# Mutating a nanobody against signal recognition particle 19 kDa protein

A tyrosine on a β-strand is the only aromatic residue in a patch of mostly charged, polar and aliphatic side chains on the signal recognition particle 19 kDa protein from Desulfurococcales. This protein is the target, and the binder is a nanobody (VHH) of 123 residues.

Target sequence: MSRDYKGRKIVIYPQYIDSTIPRSRGRRIPRNLAVSKPKIEEIIKAANELGLNPQYEESAYPKYWWMKGRVIVDKVGSKLNTLKIIAKKIKDLRK

Starting nanobody: EVQLVESGGGLVQPGGSLTLSCAASGFTSIYHIMAWYRQAPGKKRELVAYIFGESLIYYMDSVKGRFTISRDNAKNSVYLQMNSLRAEDTAVYYCAKTTNYRRNLNEEDFDYWGQGTLVTVSS

The two are predicted to dock like this:
Amino acid sequence: MSRDYKGRKIVIYPQYIDSTIPRSRGRRIPRNLAVSKPKIEEIIKAANELGLNPQYEESAYPKYWWMKGRVIVDKVGSKLNTLKIIAKKIKDLRK
Amino acid sequence: EVQLVESGGGLVQPGGSLTLSCAASGFTSIYHIMAWYRQAPGKKRELVAYIFGESLIYYMDSVKGRFTISRDNAKNSVYLQMNSLRAEDTAVYYCAKTTNYRRNLNEEDFDYWGQGTLVTVSS
């Protein structure tokens, strides 16, 4: 049975792929592969178009503007690879 | 603490238009689903439309092109503009909210519901 979704998903915070944020503050892909100030909506739309079954989870502290929540997606290869293809898709959607 | 109050229902002739409003309180983030459901007499409640954030919108097939969901973040309100109304649109319309986005939403995923507003489309 190939239904173990927990082992095949990753969590994405917007800062992971944000080109305006240094690695020390949470960026996880190279800046030239990241996108400026990605919105939760953009991550979800990109993941939907890539067939990655996105889910959104609200932050436990939603009253703080910087704690907007996270997106959970199916993993494609590594976590790093998944982040890169989502960031690339967002760049394409912004065109 | 979350409260949802629908308004704007009424009697309208086929082909007419009506705007439903859902005034919401008890939260400030737009990163959740606000939805309109409807329930006709003797039928199950069905999802009509939803909005997540500002731009992730869904419509059921039978209302596409006739209904428009929108939100006003300053008023913390969600609207359903209903045009070209038909007899089959007659129902009690409910506003609903959930904190989680899912592609395949079920009625059970919604944590908060309004009391409903009746829309009657009749000659």
């Amino acid at each position: 049975m190939s239904r173990d979704y927990k082992g095949r998903k990753i969590v994405i915070y917007p800062q992971y792929i944000d080109s305006t944020i240094p690695r020390s503050r949470g960026r996880r892909i190279p800046r030239n592969l990241a996108v400026s100030k990605p919105k939760i909506e953009e991550i979800i739309k990109a993941a939907n178009e890539l067939g990655l079954n996105p889910q959104y989870e609200e932050s436990a502290y939603p009253k703080y503007w910087w704690m907007k929540g996270r997106v959970i997606v199916d993993k494609v290869g590594s976590k790093l690879n998944t982040l890169k293809i989502i960031a690339k898709k967002i760049k394409d959607l912004r065109k | 603490e979350v409260q949802l109050v629908e308004s704007g229902g009424g009697l309208v002739q086929p082909g007419g238009s009506l705007t439903l409003s859902c005034a919401a309180s008890g939260f400030t983030s737009i990163y959740h689903i606000m939805a309109w459901y409807r329930q006709a007499p003797g039928k199950k409640r069905e999802l009509v439309a939803y909005i997540f954030g500002e731009s992730l919108i869904y419509y059921m097939d039978s209302v596409k092109g006739r209904f428009t969901i929108s939100r006003d973040n300053a008023k913390n309100s969600v609207y359903l503009q209903m045009n070209s109304l038909r007899a089959e649109d007659t129902a009690v319309y409910y506003c609903a909210k959930t904190t989680n986005y899912r592609r395949n939403l079920n009625e059970e995923d919604f944590d908060y519901w309004g009391q409903g507003t009746l829309v009657t489309v009749s000659s």

Every structure and every effect on binding here comes from a prediction model's assessment of the interface, and none is measured. Numbering runs sequentially along each chain and follows no antibody scheme. Residues belong to the binder unless marked as the target's.

Each variant is made from the best design so far, the incumbent, and compared with it. The first incumbent is the starting nanobody, which the model cannot place reliably on the target.

Variant 1. G53H gives a CDR2 glycine, whose contacts are unknown, an imidazole side chain. After this mutation, the binder is predicted to lose affinity relative to the incumbent. Its placement is still uncertain, so no contact explains the loss, and the mutation is dropped.

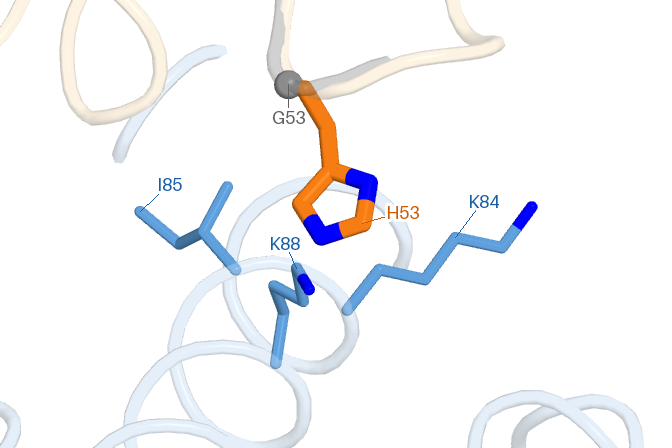
G53H is shown near target K84, I85 and K88 with the old binder laid onto the new pose, and close-ups colour the old side chain gray, the new one orange and target residues blue. Dashes in these pictures mark polar contacts in a single prediction; the text goes by what most predictions agree on, which may be fewer bonds.

Variant 2. T99R+Y101M+R102L rewrites three CDR3 residues with no assignable partners, moving a positive charge and removing a ring. The variant's affinity is estimated to be lower than the incumbent's. No dependable pose emerges to show which mutation is responsible, and the starting design stays.

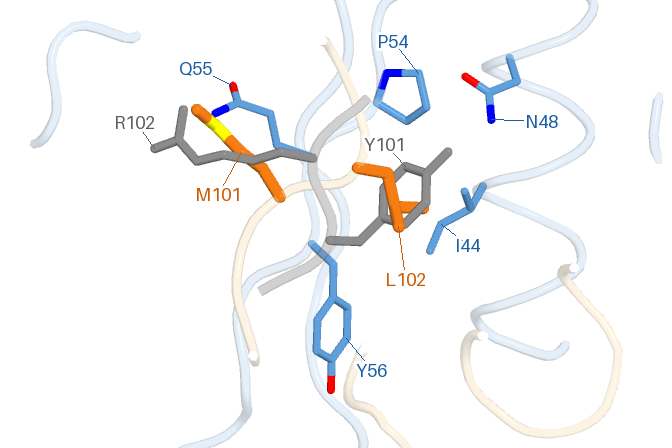
Y101M and R102L are shown with target I44, N48, P54, Q55 and Y56.

Variant 3. T99N exchanges the same CDR3 threonine for a small amide. For this binder, the mutation is predicted to be roughly neutral. The complex remains unresolved, so the tie says little about the position, and T99 stays.

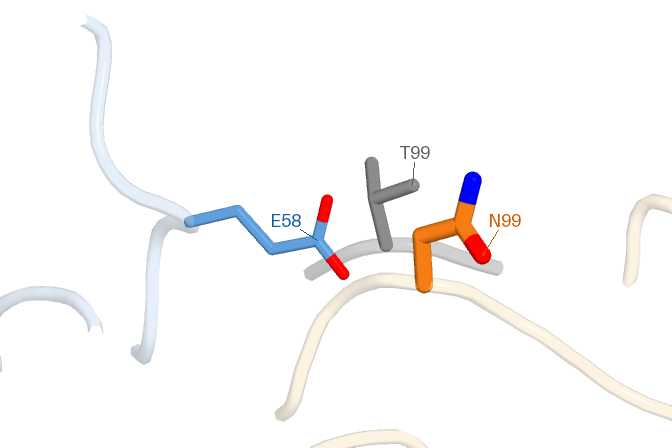
T99N is shown with target E58.

Variant 4. I33T+F52Y+T99S changes one residue in each CDR, again with no known contacts to start from. With these mutations in place, binding is expected to be weaker than for the incumbent. There is no trustworthy structure to explain why, and the set is discarded.

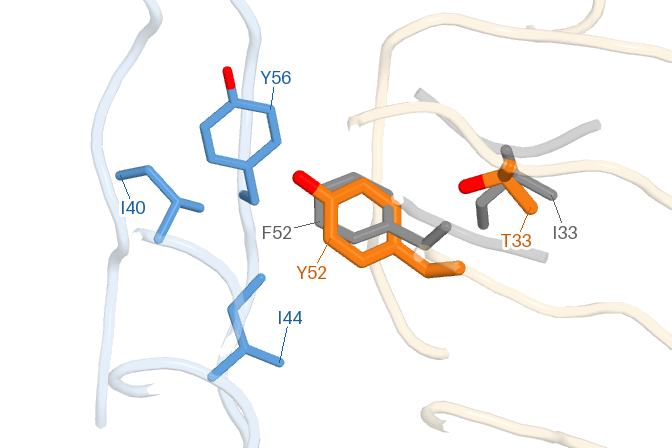
F52Y and I33T are shown with target I40, I44 and Y56.

Variant 5. F27Y+T99S+N100T adds a hydroxyl in CDR1 and alters two small polar residues in CDR3 of the still unplaced binder. Predicted binding after these mutations is stronger, and the variant becomes the incumbent. A pose can now be read: Y27 grazes target E58, S99 lightly meets target Y56 and E58, and T100 just reaches target Y56. Such faint contacts hardly explain the gain, and the credit belongs to the three mutations together.

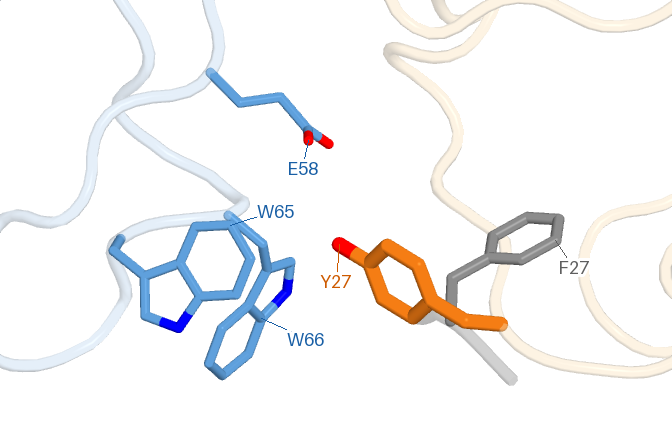
F27Y is shown with target E58, W65 and W66.

Variant 6. F52H replaces a CDR2 phenylalanine that rests against target I40, E41 and I44 on a helix and target Y56 on the strand. After F52H, the binder is predicted to show a large loss in affinity, so F52 stays. The model can no longer settle on a pose. The smaller, more polar imidazole is probably a poor match for a surface built largely from two isoleucines and a tyrosine.

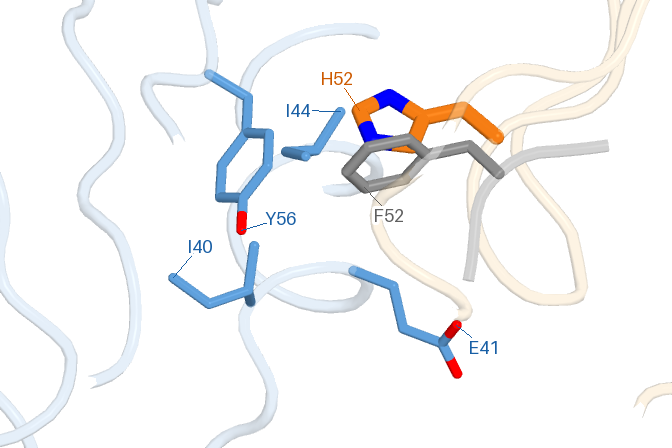
F52H is shown with target I40, E41, I44 and Y56.

Variant 7. S99T restores threonine where serine brushes target Y56 and E58. The variant's affinity is estimated to be close to the incumbent's, and S99 is retained. T99 makes the same light contacts, while Y27 settles against target E58. Both residues offer a hydroxyl, and the extra methyl seems to matter little. This suggests that T99S was not the main source of the gain in variant 5.

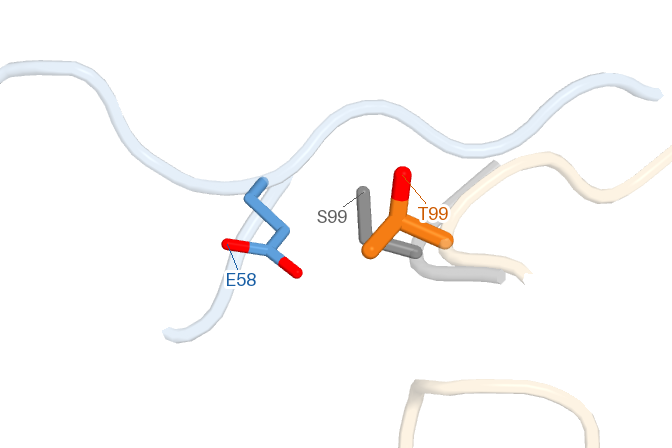
S99T is shown with target E58.

Variant 8. L56I moves the branch point of a CDR2 side chain that lies against target E41 and I44. The mutation is predicted to help binding and is carried forward. I56 keeps both contacts and also reaches target K45, while S55 gains backbone and side-chain hydrogen bonds to target E41. In exchange, F52 loses contact with target E41, and E54 gives up a salt bridge to target K39. The β-branched isomer may seat the loop better along the helix.

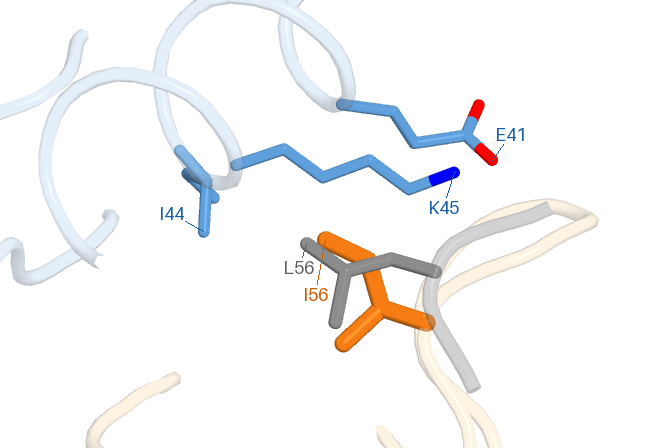
L56I is shown with target E41, I44 and K45.

Variant 9. I33T puts a smaller, polar residue at a CDR1 position with no consistent target contact. With I33T in place, modelled binding is much stronger than for the incumbent, which this variant replaces. T33 makes no lasting contact either, but T100 gains a hydrogen bond to the backbone of target Y56, and Y101 stops packing against that residue. The effect is probably indirect, perhaps through the way CDR3 sits. The same mutation was part of variant 4, so a losing combination can contain a change that is useful in another setting.

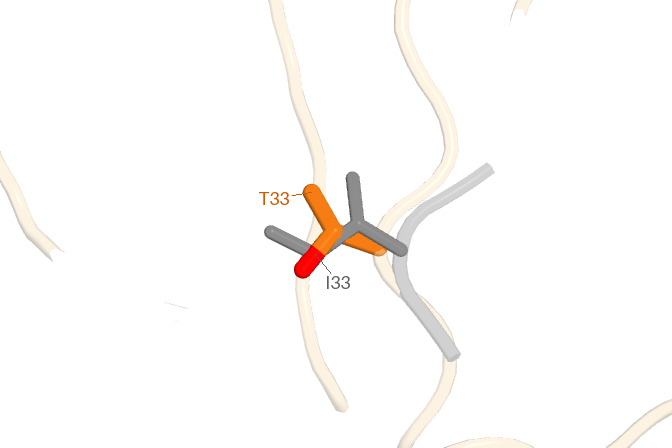
I33T is shown with no target residue close enough to be drawn.

Variant 10. I56L+Y101F reverts the isoleucine lying on target E41 and I44 and removes a hydroxyl from CDR3. Y101 leans on target I44, hydrogen-bonds to target N48 and pairs backbone to backbone with target Y56. Computed binding after these mutations is much weaker, and both are rejected. L56 touches the same two residues, and F101 keeps everything except the bond to target N48. That missing bond is a plausible cause, but the reversion also undoes an earlier gain, so the two may share the cost.

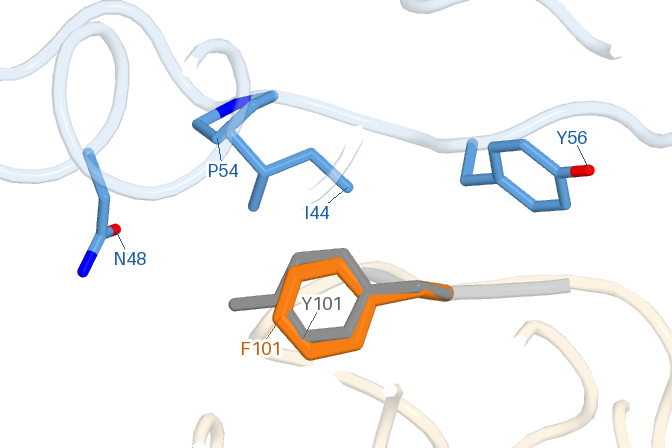
Y101F is shown with target I44, N48, P54 and Y56.

Variant 11. E108D shortens an acidic CDR3 residue that has no regular partner on the target. After E108D, the binder is expected to show about the same affinity as the incumbent, which stays. D108 also makes no steady contact, and keeping the charge at such a position probably disturbs little.

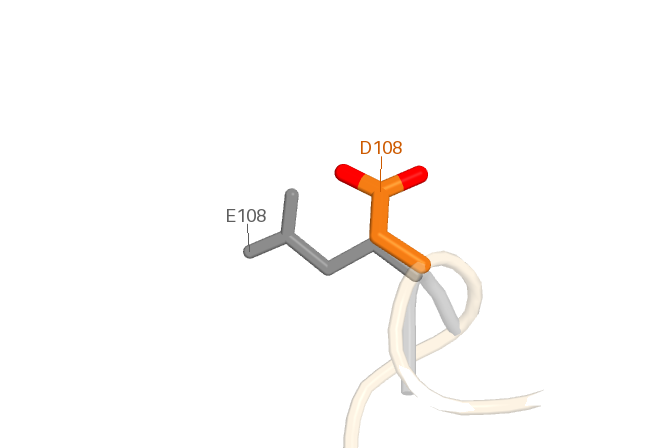
E108D is shown with no target residue within drawing range.

Variant 12. G53A+Y101E adds a methyl where glycine skims target E41, and puts an acid in place of the tyrosine that engages target I44, N48 and Y56. The variant's affinity is estimated to be far lower than the incumbent's, and it is discarded. No reliable pose remains. Trading a ring for a charge beside hydrophobic target I44 is a likely cause, although the alanine's share cannot be separated.

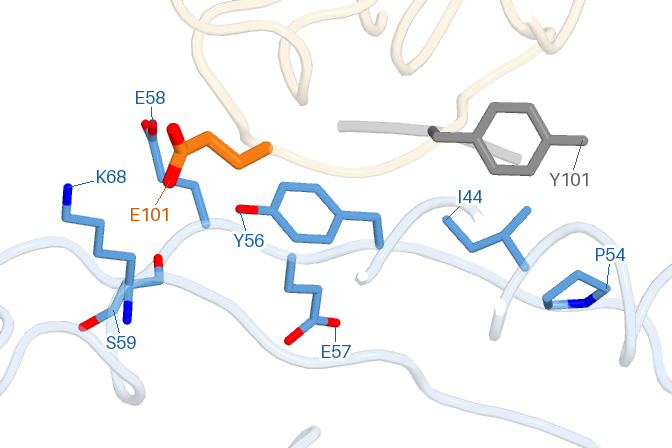
Y101E is shown with the variant laid onto the earlier design's pose, among target residues including I44, Y56, E57 and E58.

Variant 13. Y27F+I56L reverts two positions: Y27 both touches and hydrogen-bonds to target E58, and I56 rests on target E41 and I44. The pair is predicted to hinder binding, so the incumbent holds. F27 has no stable contact, while L56 meets target E41, I44 and K45. Hydrogen bonds from H32 to target E58 and from S55 to target K45 also disappear. The tyrosine hydroxyl may help anchor CDR1, but leucine 56 could account for the loss as well.

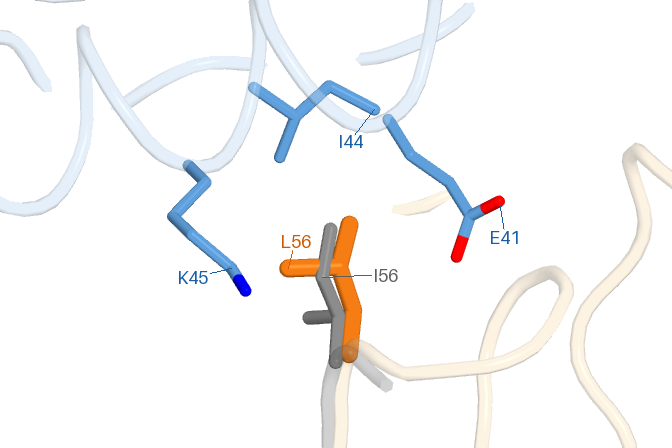
I56L is shown with target E41, I44 and K45.

Variant 14. S99T returns, now that the serine sits against target E58. With threonine in place, predicted binding is about the same as for the incumbent, and S99 stays. T99 lies against the same glutamate, which again suggests room for a methyl but no reward for it.

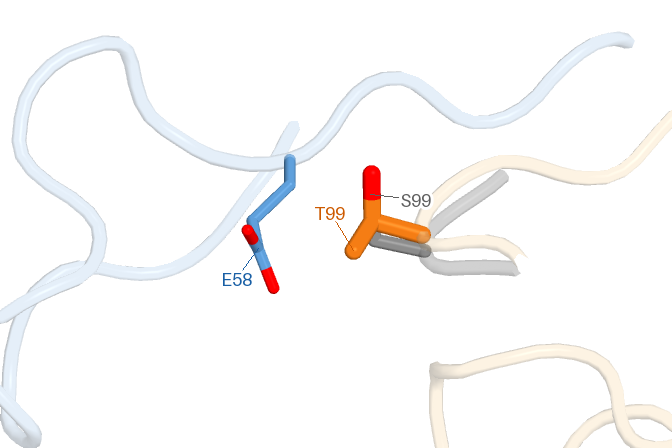
S99T is shown beside target E58.

Variant 15. T28L+G53H changes a CDR1 threonine with no persistent contact and the CDR2 glycine that just reaches target E41. Binding after these mutations is predicted to be stronger, and both enter the incumbent. H53 presses against target E41 and hydrogen-bonds to it, while L28 finds no steady partner. Y31 gains a hydrogen bond to target E41 as the E54 backbone loses one. Y27 leaves target E58 to lie on target K63 and bond to the backbone of target P62. Histidine offers the more direct explanation, but L28 may contribute by shifting CDR1. G53H alone lost ground in variant 1, so any benefit apparently depends on the surrounding sequence.

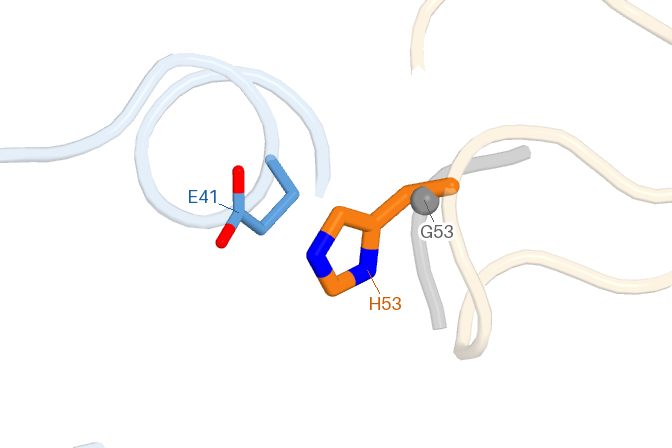
G53H is shown with target E41.

Variant 16. H53I substitutes a purely hydrophobic side chain for the histidine that touches and bonds to target E41. After H53I, the binder is predicted to lose affinity, and H53 is kept. I53 contacts target I40 and E41, but its side chain cannot form a hydrogen bond. Y31 loses its bond to target E41, and F52 loses contact with target I40. New bonds from E54 and S55 to target E41 apparently do not compensate, suggesting that bulk alone is not enough here.

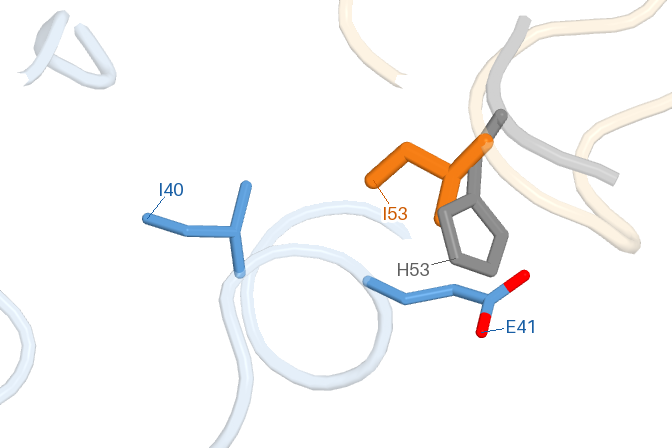
H53I is shown with target I40 and E41.

Variant 17. Y31V+F52I+T100S shrinks three interface residues. Y31 covers target I40 and Y56 and bonds to target E41, F52 covers target I40, I44 and Y56, and T100 bonds to the backbone of target Y56. The variant's affinity is estimated to be far lower than that of the incumbent, which stands. The binder can no longer be placed with confidence. Losing two rings from the hydrophobic patch is the likeliest reason, though no single mutation is isolated.

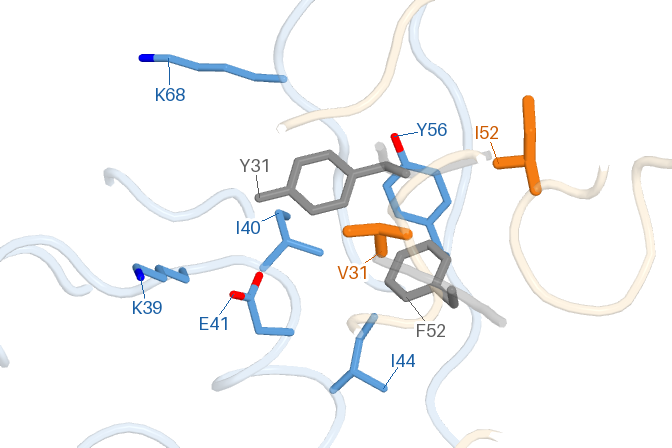
Y31V and F52I are shown with target residues including I40, E41, I44 and Y56.

The best design overall is variant 15, which carries F27Y+T28L+I33T+G53H+L56I+T99S+N100T. Its predicted binding is far stronger than that of the starting nanobody, and its interface is modelled with confidence.

Final nanobody: EVQLVESGGGLVQPGGSLTLSCAASGYLSIYHTMAWYRQAPGKKRELVAYIFHESIIYYMDSVKGRFTISRDNAKNSVYLQMNSLRAEDTAVYYCAKTSTYRRNLNEEDFDYWGQGTLVTVSS

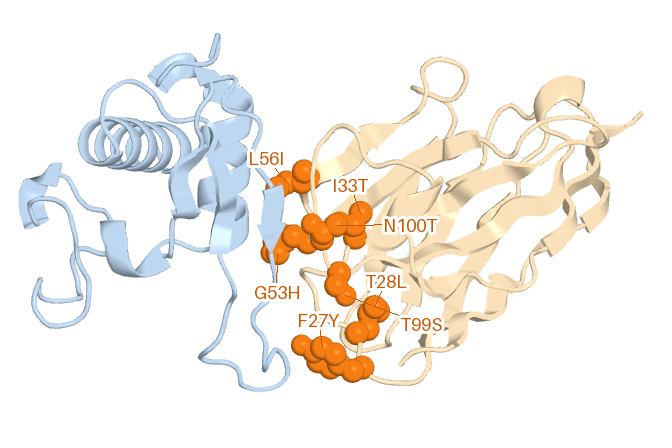
The whole final complex is shown with the target pale blue, the binder pale orange and the side chains that differ from the start as orange spheres.

Against this target, the predictions favor aromatic cover for the patch formed by target I40, I44 and Y56, supplied by Y31, F52 and Y101. The evidence is clearest for phenylalanine at 52. Tyrosine at 101 also offers a hydroxyl to target N48 and joins T100 in bonding to the backbone of target Y56.

Along the helix, they favor isoleucine over leucine at binder position 56 and, in the developed interface, a hydrogen-bonding histidine at 53 facing target E41. Polar contacts complete the site: S55 bonds to target K45, H32 and S99 to target E58, and Y27 to the backbone of target P62. Serine and threonine serve about equally at 99, and threonine is strongly preferred to isoleucine at 33 despite making no steady contact.

The changes to avoid, by these predictions, are histidine at 52, isoleucine in place of H53, and combinations that strip the central rings or the hydroxyl of Y101.